# Substitutions in an antibody Fv against a bacterial SCP2 domain-containing protein

The target is a bacterial SCP2 domain-containing protein, modeled with this sequence: MKMAFTSVKEIFAKMPEAFDRGAAAGLNAVIQFNIEGDEGGDWYAVIKDQTCTVSEGVHDSPTLSLRMADKNWIALCKGELNAVFAFMSGKLKAKGDIMLAQRMTKLFSIG

The starting binder is an antibody Fv: VH: EVQLVQSGAEVKKPGASVKVSCKASGYNITLYSHHWVRQAPGQGLEWIGYILLIFDVTTYARKFQGRVTMTADTSTSTVYMELSSLRSEDTAVYYCARATESAMGALGYWGQGTLVTVSS VL: DVQVTQSPSSLSASVGDRVTITCRSSQSVDESNKNAVLSWYLHKPGKAPQLLIYEVSNRASGVPDRFSGSGSGTDFTLTISSLQPEDFATYYCQQSSPNSYTFGQGTKVEIK

Numbering runs sequentially along each chain. All structures and outcomes here are computed rather than measured, so read every effect on binding as a prediction.

The site centers on a target helix bearing V84, F85, F87, M88 and S89, flanked by loops at E80–N82 and G90–K91. The heavy chain also reaches target I98 and Q102, and the light chain reaches target N72 and A75. The starting design is the first running best.

(1) Light-chain N35G removes a CDR-L1 side chain. The asparagine hydrogen-bonds to the backbone of target E80 and N82 and rests against L81 and N82. The substitution is predicted to make the binder far inferior to the running best. No reliable binding pose emerges, suggesting that the asparagine anchors CDR-L1 to this target loop.

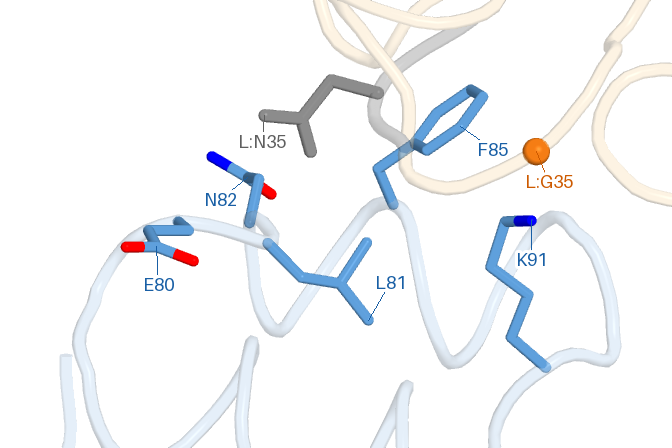
Light-chain N35G is overlaid on the earlier pose, with the old residue gray, the new one orange, and target E80, L81, N82, F85 and K91 blue. Dashes in these pictures mark polar contacts in a single prediction; only those that persist from model to model count as bonds in the text.

(2) Heavy-chain A103F enlarges a CDR-H3 residue that only grazes target S89. Judged against the running best, it confers little change in predicted binding and is set aside. The phenylalanine lies against target F87 and forms a backbone-to-backbone hydrogen bond with G90, yet these added contacts bring no evident advantage.

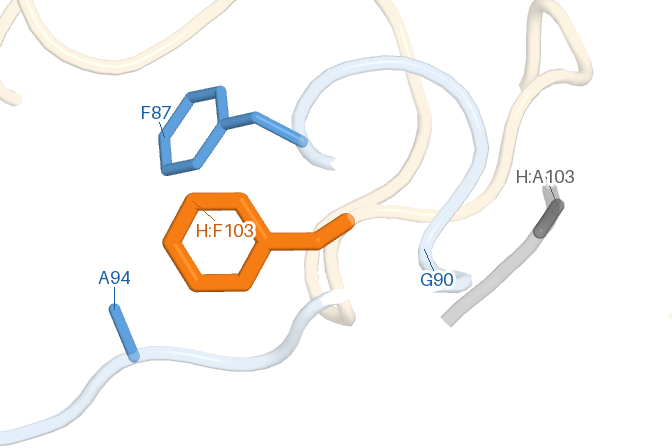
Heavy-chain A103F appears near target F87, G90 and A94, with the old binder overlaid on the new pose.

(3) Heavy-chain G105E adds an acidic side chain where CDR-H3 brushes target M88 and S89. Relative to the running best, computed binding persists essentially unchanged, and glycine stays. The glutamate contacts target S89, and its backbone hydrogen-bonds to that of M88. There appears to be room for a flexible side chain here.

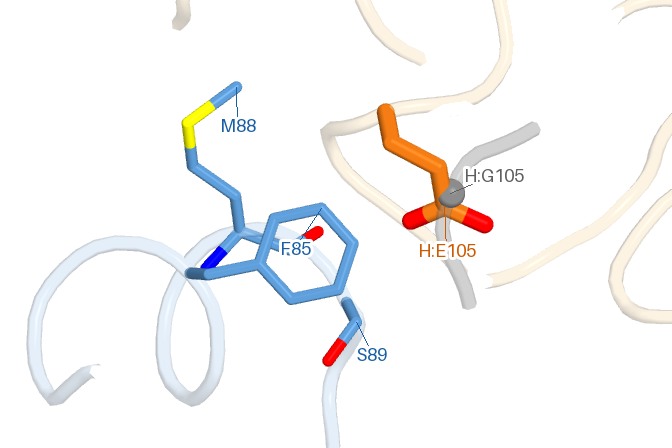
Heavy-chain G105E is shown with target F85, M88 and S89.

(4) Heavy-chain S33R puts a long, charged residue in place of a CDR-H1 serine that sits against target M88. Modeled binding deteriorates sharply versus the running best. The candidate cannot be placed with confidence, plausibly because arginine overfills the space beside the methionine.

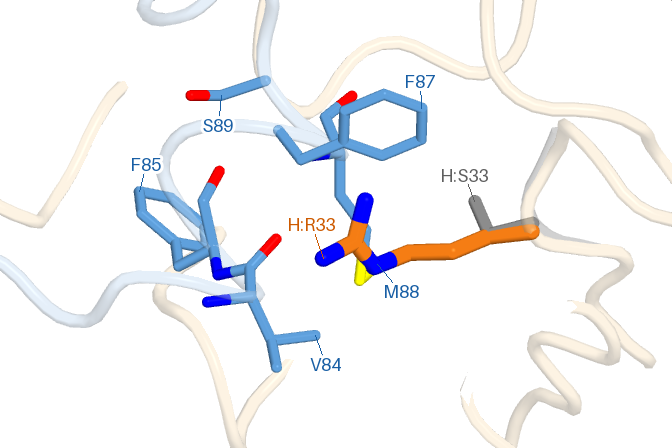
Heavy-chain S33R is overlaid on the earlier pose near target V84, F85, F87, M88 and S89.

(5) Heavy-chain Y32E replaces a CDR-H1 tyrosine that has no steady contact with the target. It strengthens the predicted association, and this candidate becomes the running best. The glutamate makes no steady contact either, so the contacts do not explain the gain. An effect on loop shape or overall charge is possible.

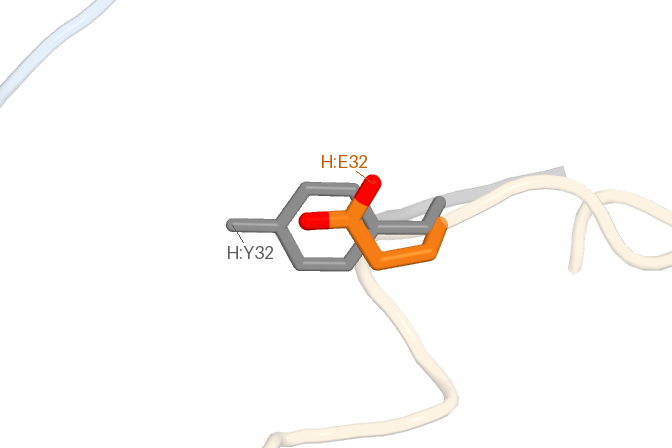
Heavy-chain Y32E is shown with no target residue close enough to draw.

(6) Light-chain N35D exchanges amide for carboxylate in the residue that hydrogen-bonds to the backbone of target E80 and N82 and touches L81. The resulting binder is expected to be far inferior to the running best, and its pose is uncertain. Aspartate has nearly the shape of asparagine, but its side chain cannot donate a hydrogen bond and is probably a poor partner for backbone carbonyls.

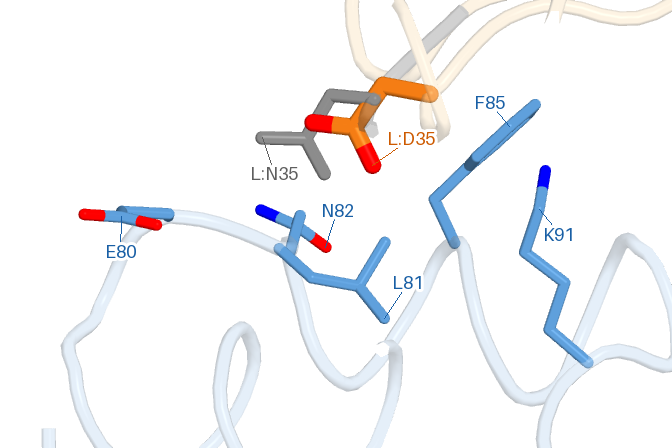
Light-chain N35D is shown with target E80, L81, N82, F85 and K91.

(7) Heavy-chain G105W introduces a large ring system where glycine lightly touches target M88 and S89. Judged against the running best, it confers greatly diminished predicted binding. No dependable complex emerges. Since glutamate is tolerated here, the likely difficulty is the rigid bulk of tryptophan.

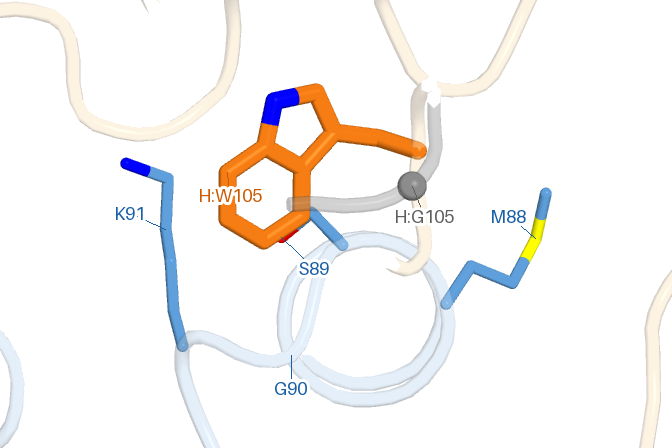
Heavy-chain G105W is overlaid on the earlier pose near target M88, S89, G90 and K91.

(8) Heavy-chain S33I places a branched hydrocarbon where serine meets target M88. Relative to the running best, computed binding deteriorates severely, leaving no convincing pose. Isoleucine ordinarily suits a methionine neighbor, so this result and that for arginine both point to limited space.

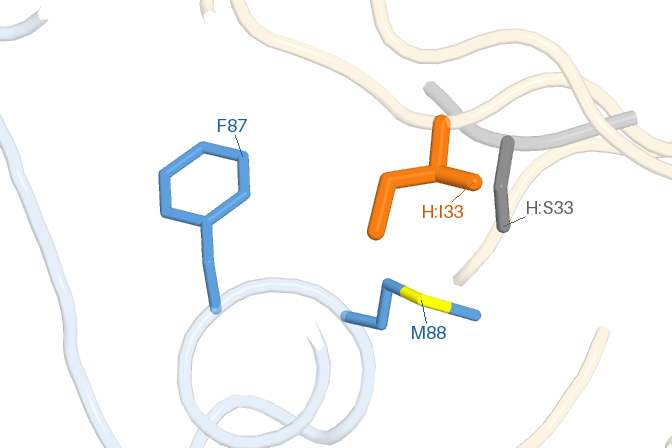
Heavy-chain S33I is shown with target F87 and M88.

(9) Light-chain S97R lengthens a CDR-L3 residue that skims target F85. Predicted binding falls steeply versus the running best, and the binder has no well-defined placement. Arginine may crowd the region where light-chain V37 and P98 meet the phenyl ring, or bring charge into largely nonpolar surroundings.

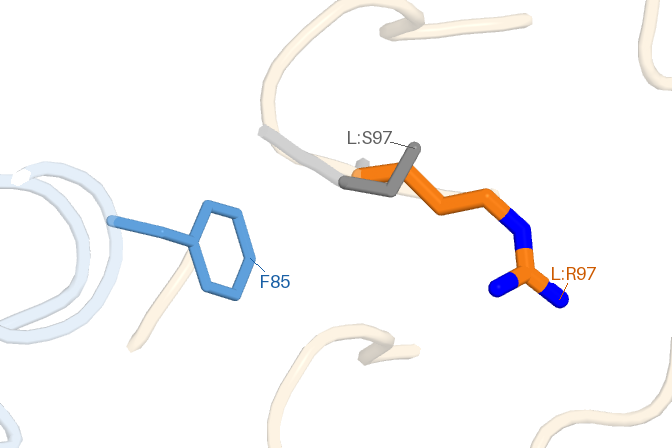
Light-chain S97R is shown with target F85.

(10) Heavy-chain E101R reverses the charge of a CDR-H3 residue in marginal contact with target S89, G90 and K93. It strengthens the modeled association and joins Y32E in the running best. Arginine lies against target F87 and G90 and hydrogen-bonds to the F87 backbone. Elsewhere, heavy-chain V57 gains contact with target V84, light-chain K34 gains a backbone hydrogen bond with target K91, and heavy-chain L52 loses target M88. The benefit may come from arginine's longer reach and its ability to donate hydrogen bonds.

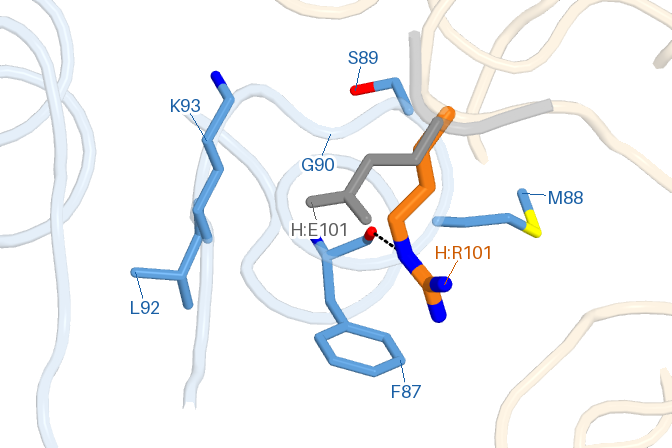
Heavy-chain E101R is shown with target F87, M88, S89, G90, L92 and K93.

(11) Light-chain N35E puts a longer, acidic residue in place of the asparagine that touches target L81 and bonds to the E80 and N82 backbone. The binder is predicted to be inferior to the running best. Glutamate contacts all three residues but keeps only the hydrogen bond to N82. Light-chain K34 also loses its bond to target N72, and heavy-chain L52 loses target F87. Extra length may let glutamate adapt better than aspartate, though it still lacks the amide donor.

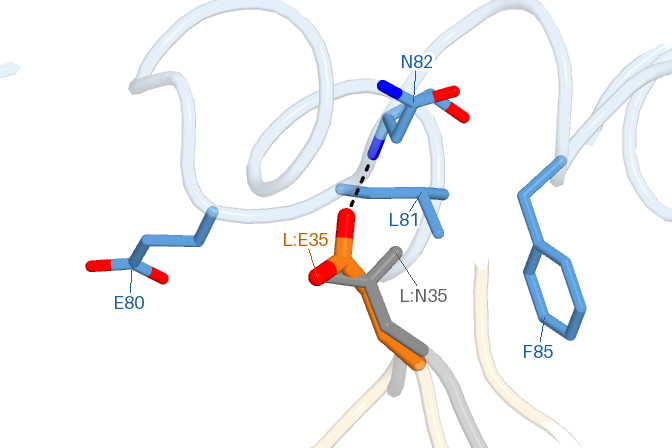
Light-chain N35E is shown with target E80, L81, N82 and F85.

(12) Heavy-chain M104G removes a CDR-H3 side chain at a position that now rests against target K91. Judged against the running best, it confers improved predicted binding and is carried forward. Glycine only grazes target S89. Heavy-chain R101 gains contact with target M88 while giving up G90 and its hydrogen bond to F87. Light-chain K34 settles against target N72, and heavy-chain I54 loses target M99. A smaller, more flexible residue may let the loop seat better.

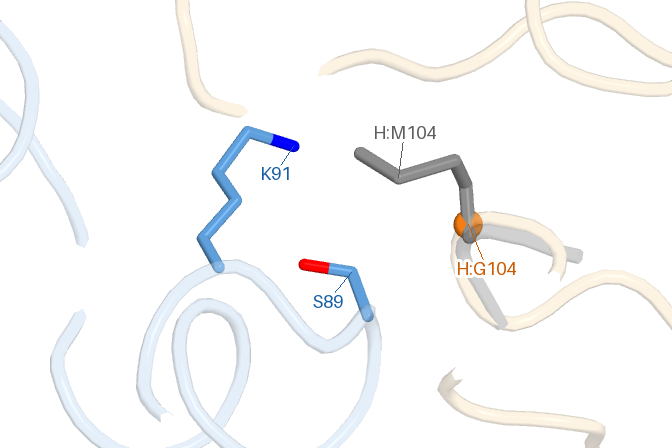
Heavy-chain M104G is shown with target S89 and K91.

(13) Light-chain S97T adds a methyl group to the serine at the edge of target F85. Relative to the running best, computed binding is about the same, and serine is retained. Threonine touches F85 just as lightly, suggesting that the position accepts a modest increase in size without profiting from it.

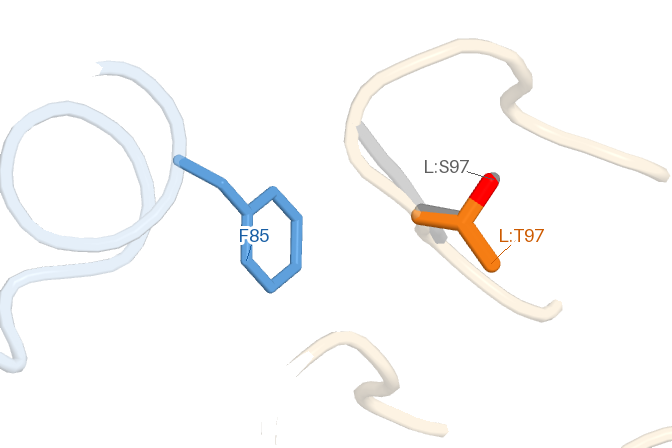
Light-chain S97T is shown with target F85.

(14) Heavy-chain G104T puts a branched side chain where glycine brushes target S89. Modeled binding deteriorates sharply versus the running best. Threonine makes the same faint contact and heavy-chain R101 regains target G90, so the contacts leave the loss unexplained. Branching close to the backbone may hinder a loop conformation that glycine adopts easily.

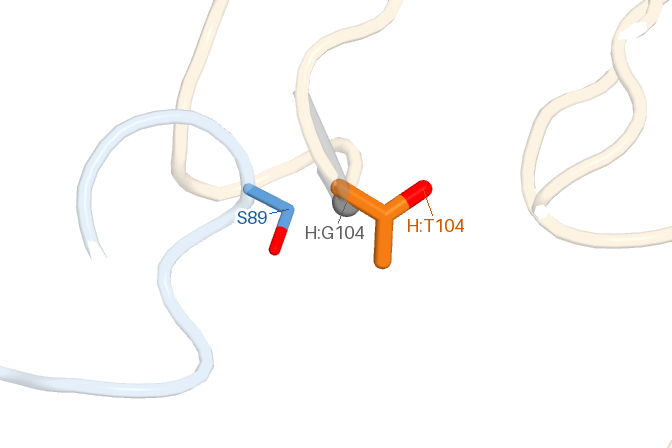
Heavy-chain G104T is shown with target S89.

(15) Heavy-chain S33A removes the hydroxyl from the serine beside target M88. It does not appreciably alter the predicted association, and the running best stands. Alanine preserves the M88 contact, while heavy-chain I54 regains target M99. Small size appears to matter more here than the hydroxyl does.

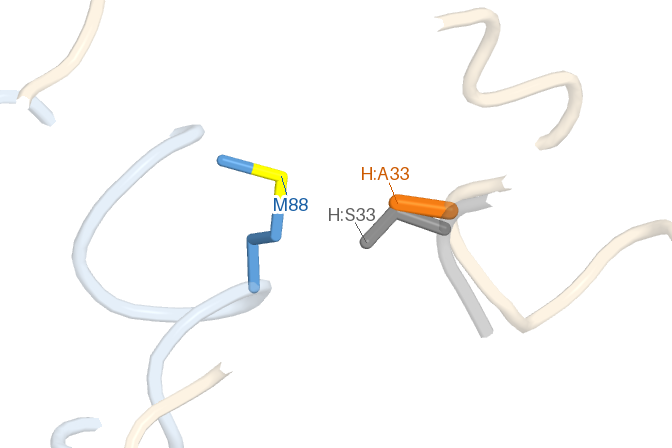
Heavy-chain S33A is shown with target M88.

The best design overall carries heavy-chain Y32E/E101R/M104G and is predicted to bind far better than the start, with a confidently modeled interface. Its sequence is: VH: EVQLVQSGAEVKKPGASVKVSCKASGYNITLESHHWVRQAPGQGLEWIGYILLIFDVTTYARKFQGRVTMTADTSTSTVYMELSSLRSEDTAVYYCARATRSAGGALGYWGQGTLVTVSS VL: DVQVTQSPSSLSASVGDRVTITCRSSQSVDESNKNAVLSWYLHKPGKAPQLLIYEVSNRASGVPDRFSGSGSGTDFTLTISSLQPEDFATYYCQQSSPNSYTFGQGTKVEIK

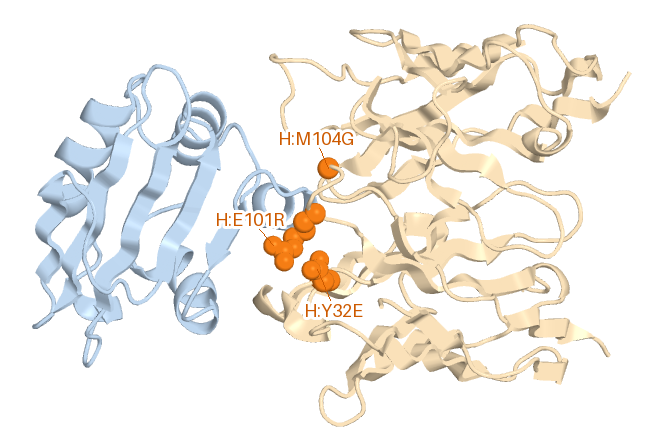
The final complex shows the target in pale blue and the binder in pale orange, with orange spheres marking side chains that differ from the start.

The predictions favor a binder that covers the target's exposed hydrophobic residues with nonpolar and aromatic side chains. Heavy-chain L31 and I54 meet target I98, heavy-chain F55 and V57 meet V84, and F55 also covers F87. Heavy-chain Y50 and light-chain Y101 contact target M88, while light-chain V37, S96 and P98 gather around F85. These positions are not varied, so their importance is inferred from contacts alone, as is that of the hydrogen bonds linking light-chain K34 to target N72 and heavy-chain I54 to target Q102.

Among the varied positions, the predictions favor asparagine at light-chain 35 to bond with the target backbone, and arginine at heavy-chain 101 to reach target F87 and M88. They also favor glycine at heavy-chain 104 and, without an evident contact, glutamate at heavy-chain 32. Heavy-chain 33 and light-chain 97 are best kept small. The choices to avoid are glycine or an acid at light-chain 35, bulk at heavy-chain 33, arginine at light-chain 97, threonine at heavy-chain 104 and tryptophan at heavy-chain 105.